# Shaping a nanobody against zebrafish NUDT18

The target, 8-oxo-dGDP phosphatase NUDT18 from Danio rerio: MDSQSSILEENLEKILRGEGLEFDSVAEQVDPVTLRKNVCYIVGAVIFNSKEEVLMVQEAKRECYGRWYLPAGRMEECESILEALQREVREEAGIDCQPITLLLVQEQGPRWVRFIFLAEETGGSLKTTAEADDESLQAHWWDRKSPLPLRAHDILSLIDAGLKYRRNPWFPVTQPVDFPCHVVCQRLFLTFISSRADADDRLWLLMSNNNTSHHPRLPIVVSFRTYISKAVSKLIEDCMPSSYISVHIRGILGVQHNGRIPGKTDGICFNTLVLLENTEEGAEIGSPPSLETDCYRWQEVTNQGLKAKIIERIKDGSVLPFQSL

The starting nanobody: QVQLQESGGGLVQAGGSLRLSCTTSGFTFSYYAMSWFRQAPGEEREFVGAISGSGGRTDYADSVKGRFTISRDNAKNTFYLQMNSLKTEDTAVYYCAKDILGYSYGLTDEYFDYWGQGTQVTVSS

Backbone model:
């Protein structure tokens, strides 16, 4: 009777909590991505001490020799994202760390992704100049005020975001979860909200019409030749008739990655919150856009508790930020 | 079409108070965080503060914390900046901005898709 609805609602709750779902999409025509061959993943750390000084490393690379940056580097084969973060901080700064949360995911097309973490020191000792190597010359705590020759200024906003999250978190702790994925893709938590002055808001989710599952599933878009963010816009353009639909990628609810089998599990699935708005002037439309395909359907969320949670995430912007460079 | 309009700027003596308003239209106001920015002549645009779509979360630049308060009235599609204990360094054009991410505090200004025209605040000594 309602067993399929109960399974769907449980799966939606898992995604809202930042947990993962098994990836069972039928993207059989898309070759798996391979780390260091056709994708590059970067990890970076924002770490503060008790004085709110930030951990910085002095670059050893010829092009930026002696300039300072956050601990950061490329993921290696067979690592989880968290393992890569801990390894890079240890190699460059001599510090052991425990990740607290992702602060930001950045992308430059489907082949370059950077994960910025807030993390805390748990051990180790700052790397000294006597320990200088190819990874770094040394590490210091920076008071964020004294002059320091930076490699680049892009990190200043990341440091500020870390400080503010530490003082007043505005999205739930979000860390990568251990689920294999063979492509770079997004599972879309794609919402349409109808607001009426004299009634509660109504909420719809876009669902996949896939007959291979016991329950309705969220759509998956694969990022093959375009920015990860643009893949969402392309799905909307292909499925819906109106050019007046505004697509707002609100952020990421979760990140799924495993990395254990090179060339097979090097992909990433982002669970992405998307809000559609009708930008046409005039009366508000009470129903979601009509669909030009039978591959998808609109599912109204009638469970009041679940609806309230989703709308709250949208209204409060309580999602991990996602930036296309 | 999305529109943001600031009002309430003017000349005020140091130590005084001023209240800015930003009236919005063309989008579902309660789904978006809103921010105040300011720009003094010859300087880059500076974050002042932000408020979440529900109004339940606020944040402020260190330079204004404790002196400025942001609030919103979702029924009127308007949000406000109450500025107290004004200093001469608060002199700037103040802009309201719509956040495309829902809450992007600490990120670049590319996450704000619409900006008001600005309102001048001048604090005299």
């Amino acid at each position: 009777m309602d067993s399929q609805s109960s399974i769907l609602e449980e799966n939606l709750e898992k995604i809202l909590r930042g947990e993962g779902l098994e990836f069972d999409s039928v993207a059989e025509q898309v070759d798996p991505v391979t780390l260091r061959k056709n994708v590059c993943y970067i990890v970076g750390a924002v770490i503060f001490n008790s004085k709110e000084e930030v951990l910085m490393v002095q670059e050893a690379k010829r092009e930026c020799y002696g300039r300072w940056y956050l601990p950061a580097g490329r993921m290696e084969e067979c690592e989880s994202i968290l393992e890569a973060l801990q390894r890079e901080v240890r190699e460059e700064a001599g510090i052991d760390c425990q990740p607290i949360t992702l602060l930001l995911v950045q992308e430059q097309g489907p082949r370059w992704v950077r994960f910025i973490f807030l993390a805390e020191e748990t051990g180790g000792s700052l790397k000294t100049t006597a320990e200088a190597d190819d990874e770094s010359l040394q590490a210091h705590w920076w008071d964020r005020k004294s002059p320091l020759p930076l490699r680049a200024h892009d990190i200043l906003s990341l440091i500020d975001a870390g400080l503010k999250y530490r003082r007043n978190p505005w999205f739930p702790v979000t860390q990568p979860v251990d689920f294999p994925c063979h492509v770079v893709c997004q599972r879309l938590f794609l919402t349409f909200i109808s607001s009426r002055a004299d009634a509660d808001d109504r909420l719809w989710l876009l669902m996949s019409n896939n007959n291979t599952s016991h329950h309705p599933r969220l759509p998956i878009v694969v990022s093959f030749r375009t920015y990860i963010s643009k893949a969402v816009s392309k799905l909307i353009e292909d499925c819906m008739p109106s050019s007046y639909i505004s697509v707002h990628i609100r952020g990421i609810l979760g990140v799924q990655h495993n990395g254990r089998i090179p060339g097979k599990t090097d992909g990433i699935c982002f669970n992405t919150l998307v809000l559609l708005e009708n930008t046409e002037e005039g009366a508000e439309i009470g129903s979601p856009p009509s669909l030009e395909t039978d591959c998808y359907r609109w599912q109204e969320v009638t469970n009041q508790g679940l609806k309230a949670k989703i709308i709250e995430r949208i209204k409060d912007g309580s999602v991990l930020p996602f930036q296309s460079l | 079409q999305v529109q943001l309009q600031e009002s309430g700027g003017g000349l005020v003596q140091a130590g005084g108070s001023l209240r800015l308003s930003c009236t919005t239209s063309g989008f579902t106001f309660s789904y978006y965080a809103m921010s105040w920015f300011r720009q003094a002549p010859g300087e880059e645009r500076e974050f002042v503060g932000a408020i979440s779509g529900s109004g339940g979360r606020t944040d402020y630049a260190d330079s204004v914390k404790g002196r400025f308060t942001i609030s919103r009235d979702n029924a009127k599609n308007t949000f406000y900046l109450q500025m107290n204990s004004l200093k001469t360094e608060d002199t700037a054009v103040y802009y309201c901005a719509k956040d495309i991410l829902g809450y992007s505090y600490g990120l670049t200004d590319e996450y704000f898709d619409y900006w008001g025209q600005g309102t001048q605040v001048t604090v005299s000594s």

Numbering is sequential along each chain. Residues above 125 are the target's, and the rest are the binder's unless stated. Every structure and change in binding here is predicted, not measured.

CDR1 meets the target's strands at His248, Arg250 and Glu277. CDR2 reaches Lys315 and Asp316 in a helix and Trp170 in a loop, while CDR3 extends from Lys164 to Gln323. Each variant is built on the best design so far, its parent.

## CDR1 and CDR3 along the strands

Ser30 grazes Lys315, Leu101 lightly touches Arg250 and Pro321, and Asp109 has no steady partner. Do Ser30→Arg, Leu101→Phe and Asp109→Glu help or hurt? Neither, the prediction says, and the parent stays. Phe101 rests on Pro321. Arg30 forms a salt bridge with Asp201 but sits near positive Lys315, so attraction and repulsion may cancel.

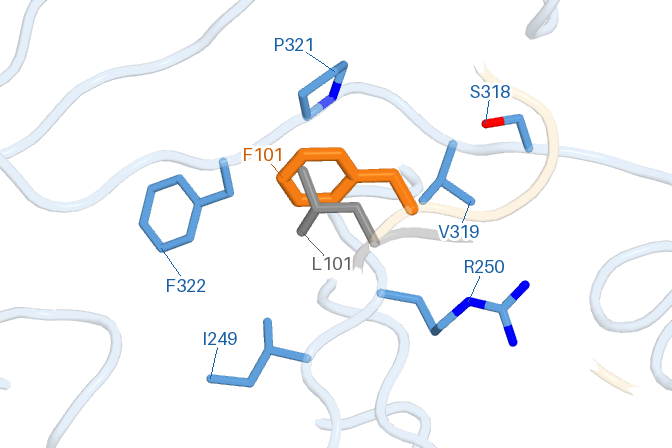
Leu101→Phe beside Arg250, Ser318 and Pro321, with the old side chain gray, the new one orange and target residues blue. Each close-up shows one of several predicted models, with close polar atoms joined by dashes; the text follows the consensus of the predictions, so the two can differ.

Tyr31 lies against Ile193, Ile314 and Lys315, and Leu107 against Pro321 and the target's Leu104. Are Ser30→Trp, Tyr31→Gln and Leu107→Thr favourable or unfavourable? Strongly unfavourable, as computed. The binder cannot be placed reliably, so lost hydrophobic packing is only a possible cause.

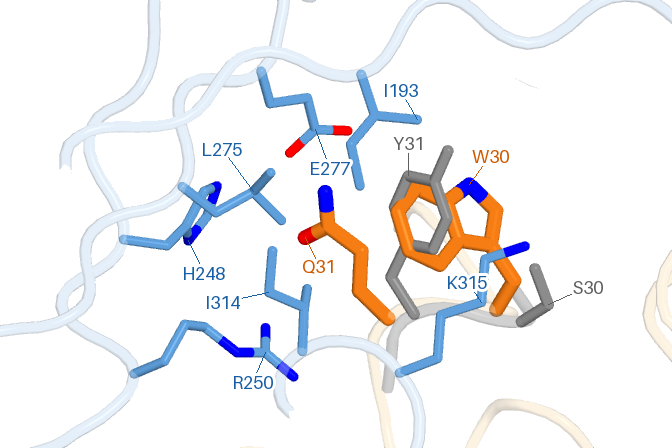
Tyr31→Gln and Ser30→Trp, with Ile193, Arg250, Ile314 and Lys315.

Arg57 holds Pro169 and Trp170, Gly106 skims Ser157 and its neighbours, and Glu110 hydrogen-bonds to Gln323. With Arg57→Val, Gly106→Phe and Glu110→Asn, is binding predicted to be tighter than the parent's? No, weaker. Phe106 reaches Lys164, but the shorter Val57 and Asn110 lose their partners, which probably costs more.

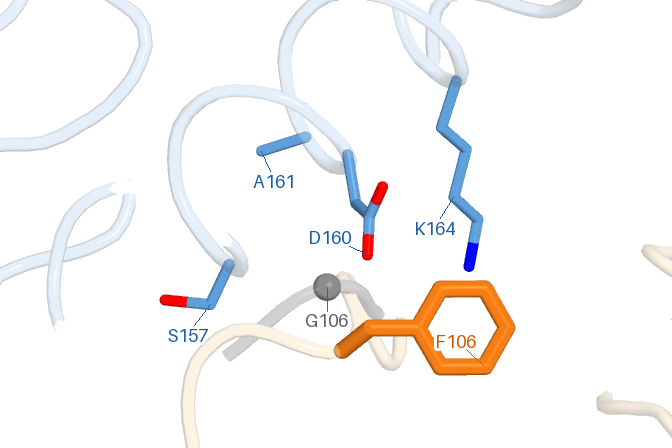
Gly106→Phe, with Ser157, Asp160, Ala161 and Lys164.

Return to the two leucines near Pro321. Plainly, do Leu101→Phe, Leu107→Phe and Asp109→Glu help or harm modelled binding? Neither, really. Both rings only brush the target, so their bulk seems to buy little.

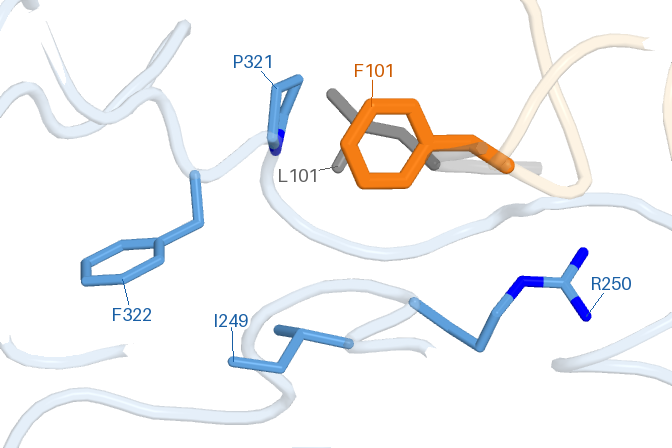
Leu101→Phe, with Ile249, Arg250, Pro321 and Phe322.

Phe27 just reaches Glu277. Would you expect Phe27→Arg, again with Leu101→Phe and Asp109→Glu, to loosen the hold? No, the predicted hold tightens, and this becomes the parent. Arg27 lies against Ser195, while Phe101 and Glu109 touch little or nothing. Elsewhere, Asp59 pairs with Arg167, and Thr58 and Tyr103 hydrogen-bond to Asn168. The gain may reflect a broader resettling, and no single change can claim it.

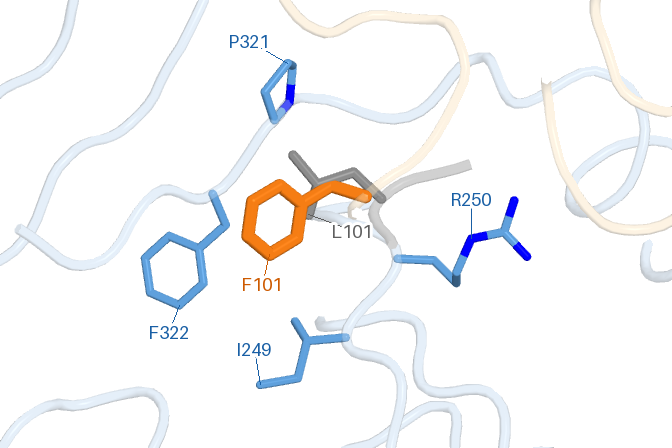
Leu101→Phe near Ile249, Arg250, Pro321 and Phe322.

## CDR2 and CDR3 at the helices

Arg27 now touches Ser195, Asp59 pairs with Arg167, and Gly56 has no lasting contact. Do Arg27→Phe, Gly56→Arg and Asp59→Tyr help or hurt? They probably hurt predicted binding. Arg56 gains a salt bridge to Glu312, but Phe27 sits idle and Tyr59 trades a charge pair for packing against Lys164. Those losses may outweigh the gain.

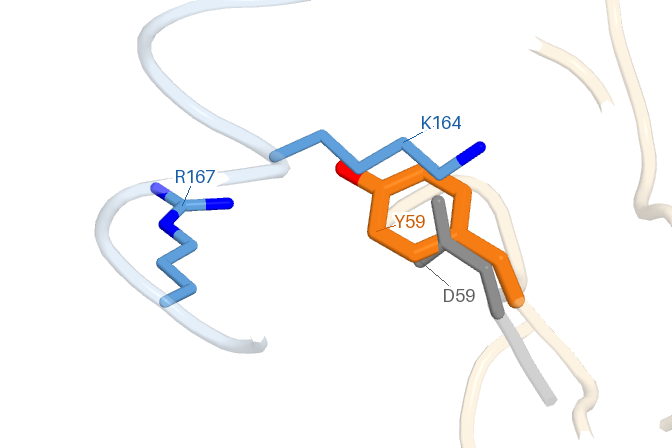
Asp59→Tyr, with Lys164 and Arg167.

Tyr105 rests on Pro321, hydrogen-bonds to the backbone of Phe322, and holds Lys164 through its own backbone. Is Tyr105→Trp alone favourable or unfavourable? Unfavourable, in the model. Of those contacts only the Lys164 bond survives, and Arg57 releases Pro169 and Trp170. The larger ring seems to shift the binder.

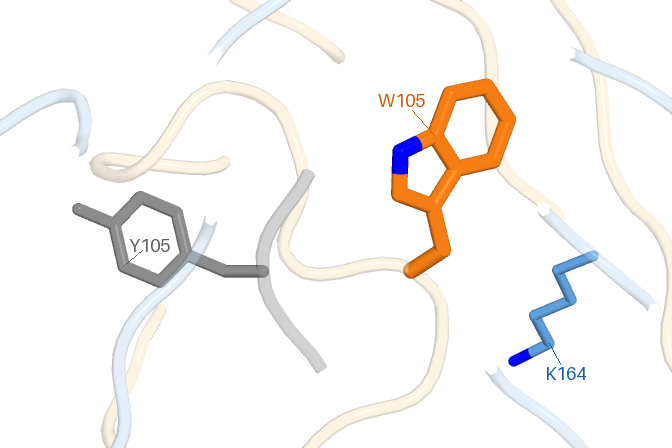
Tyr105→Trp beside Lys164, with the old binder laid onto the new pose.

Phe101 only grazes Ile249 and Arg250. Does a variant with Phe101→Trp and Tyr105→Phe bind more tightly than the parent? No, less tightly, by prediction. Trp101 spreads over Arg250, Gly251, Pro321 and Phe322, but Phe105 has no hydroxyl to offer Phe322, and Arg57 again loses its grip. More packing at one spot apparently fails to cover losses elsewhere.

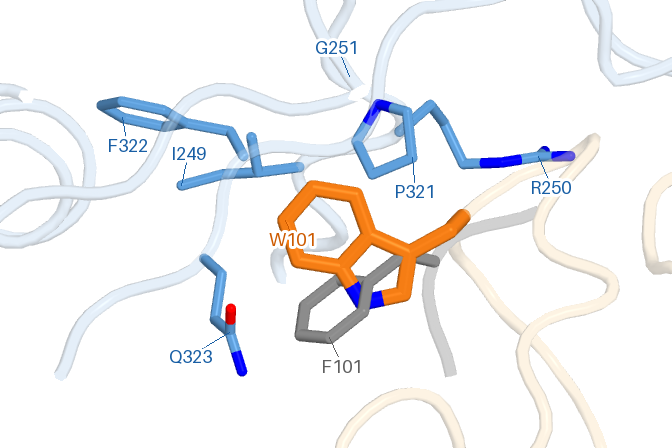
Phe101→Trp, with Arg250, Gly251, Pro321 and Phe322.

In the parent, neither Gly56 nor Lys98 has a steady partner. Do Gly56→Arg and Lys98→Arg, together with Phe101→Trp and Tyr105→Phe, help or harm? They help computed binding, and all four are carried forward. Arg56 forms salt bridges with Glu312 and Asp316, and Arg98 pairs with Glu277, which loses its bonds to Thr28 and Tyr32. Only the two arginines separate this variant from the previous one, so the credit goes to them as a pair. Their long, positive side chains likely suit these acidic patches.

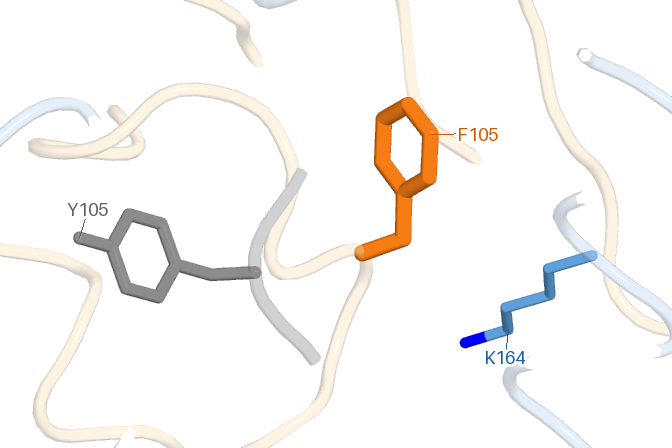
Tyr105→Phe beside Lys164, with the old binder laid onto the new pose.

## Around Ile193, Lys315 and Asp316

Thr28 now only brushes Glu277. Would you expect Thr28→Gln to loosen the hold? No, the modelled hold is about unchanged, and the parent stays. Gln28 hydrogen-bonds to Ser195 and the Ile193 backbone, but Arg27 leaves Ser195, Arg196 and Ala197. The two neighbours may compete for one surface.

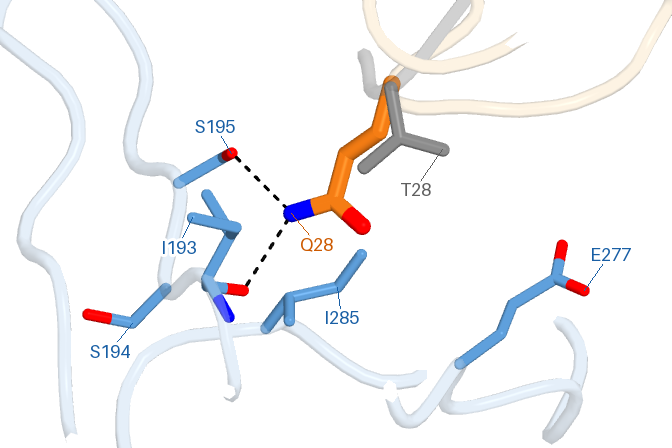
Thr28→Gln, with Ile193, Ser195, Glu277 and Ile285.

Ser52 sits against Asp316, while Gly102 skims Arg250 and Gly317. Do Ser52→Gln and Gly102→Thr help or hurt? Neither, as predicted. Gln52 bonds to the Asp316 backbone and Thr102 presses on Arg250 and Gly317, but Arg27 loses its salt bridge to Glu284, perhaps offsetting them.

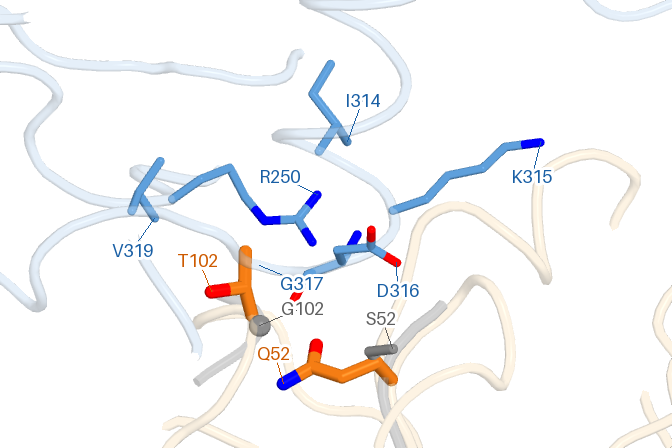
Ser52→Gln and Gly102→Thr, with Arg250, Asp316 and Gly317.

The parent's Arg27 runs along Ser195 to Ala197 and pairs with Glu284, Thr28 brushes Glu277, and Ala33 has no stable contact. Are Arg27→Phe, Thr28→Gln and Ala33→Ser favourable or unfavourable? Slightly favourable in the prediction, making this the new parent. Gln28 again bonds to Ile193 and Ser195, while Phe27 and Ser33 touch little or nothing. Glutamine may do better without a competing arginine, though an indirect effect of Ser33 is also possible.

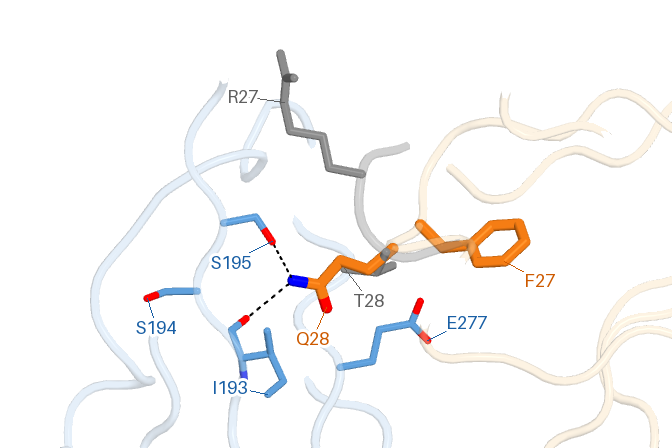
Arg27→Phe and Thr28→Gln near Ile193, Ser195 and Glu277, with the old binder laid onto the new pose.

Ser30 makes only glancing contact with Lys315. Is the Ser30→Gln variant expected to bind more tightly than its parent? No, about as tightly. Gln30 hydrogen-bonds to Asp201 and Lys315, but Gln28 and Tyr31 each give up some packing, which may even the trade.

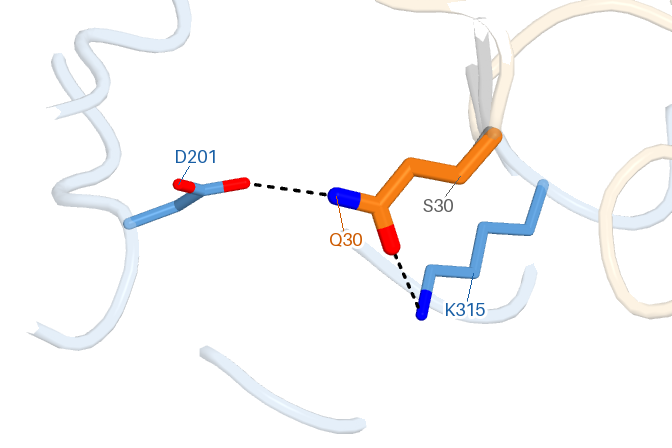
Ser30→Gln, with Asp201 and Lys315.

## Beside Arg167 and Gly317

Framework Lys65 lies near Arg167, positive beside positive. Plainly, does Lys65→Glu help or harm predicted binding? Neither, really, so lysine stays. The like-charge contact disappears, but Glu65 finds no partner. Water probably screens charges at this edge.

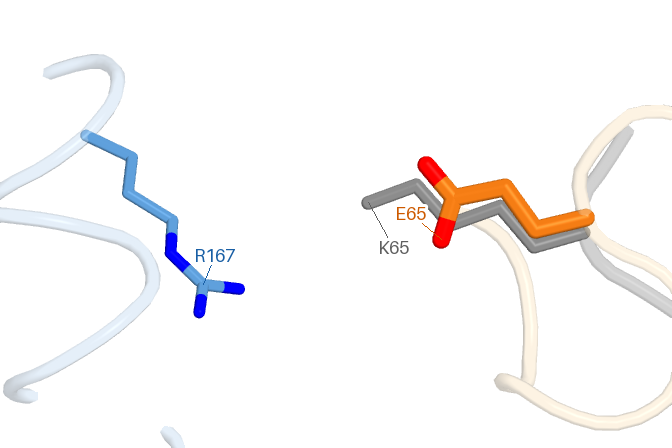
Lys65→Glu, with Arg167.

Ser30 still grazes Lys315, and Gly102 skims Arg250 and Gly317. Would you expect Ser30→Tyr and Gly102→Trp to loosen the hold? Yes, the predicted hold loosens greatly. Tyr30 engages Lys315 and Trp102 engages Asp316 and Gly317, while Gln28 and Tyr31 lose contacts. The rings may wedge CDR1 out of place, but the contacts do not explain so large a drop.

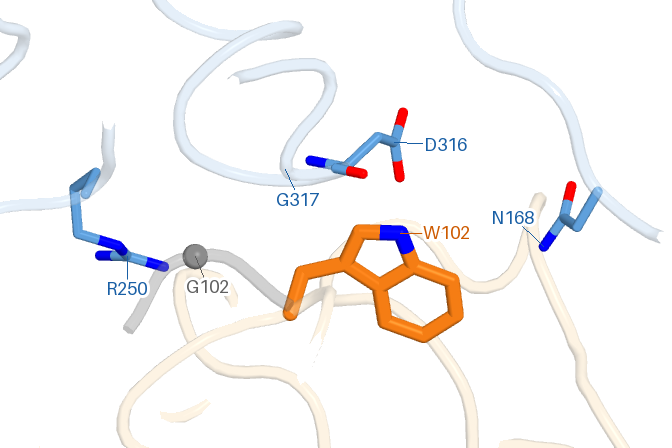
Gly102→Trp, with Asn168, Arg250, Asp316 and Gly317.

## The whole interface

The best design, predicted to bind far better than the start: QVQLQESGGGLVQAGGSLRLSCTTSGFQFSYYSMSWFRQAPGEEREFVGAISGSGRRTDYADSVKGRFTISRDNAKNTFYLQMNSLKTEDTAVYYCARDIWGYSFGLTEEYFDYWGQGTQVTVSS

It carries Thr28→Gln, Ala33→Ser, Gly56→Arg, Lys98→Arg, Leu101→Trp, Tyr105→Phe and Asp109→Glu, and its interface is modelled with confidence.

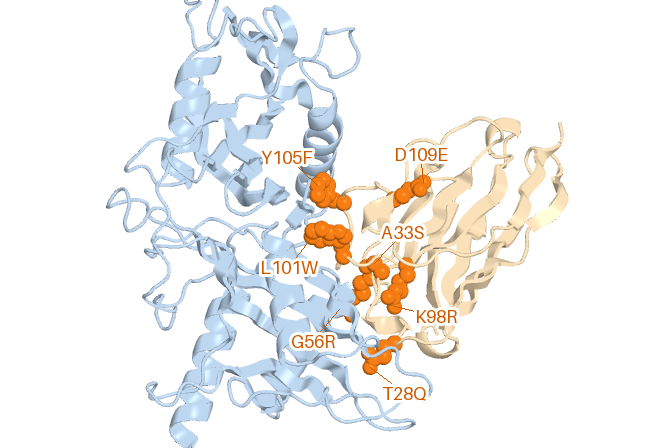
The final complex, with the target pale blue, the binder pale orange and side chains that differ from the start as orange spheres.

So what does this target want? Most clearly, the predictions favour arginines together at binder positions 56 and 98, facing Glu312, Asp316 and Glu277. They also favour keeping aromatic Tyr31 against Ile193 and Ile314, Tyr32 on His248, small Gly53 and Ser54 bonded to Lys315 and Asp316, and Arg57, Tyr103 and Phe105 around Trp170. Polar Gln28 by Ser195 and broad Trp101 over Pro321 fit, though, like Phe105, each appears in an improvement only alongside other changes.

The predictions discourage tryptophan at 105, large rings at 30 and 102 together, and combinations that strip away Tyr31 or Arg57. They tend not to reward a new contact that costs a neighbour its own.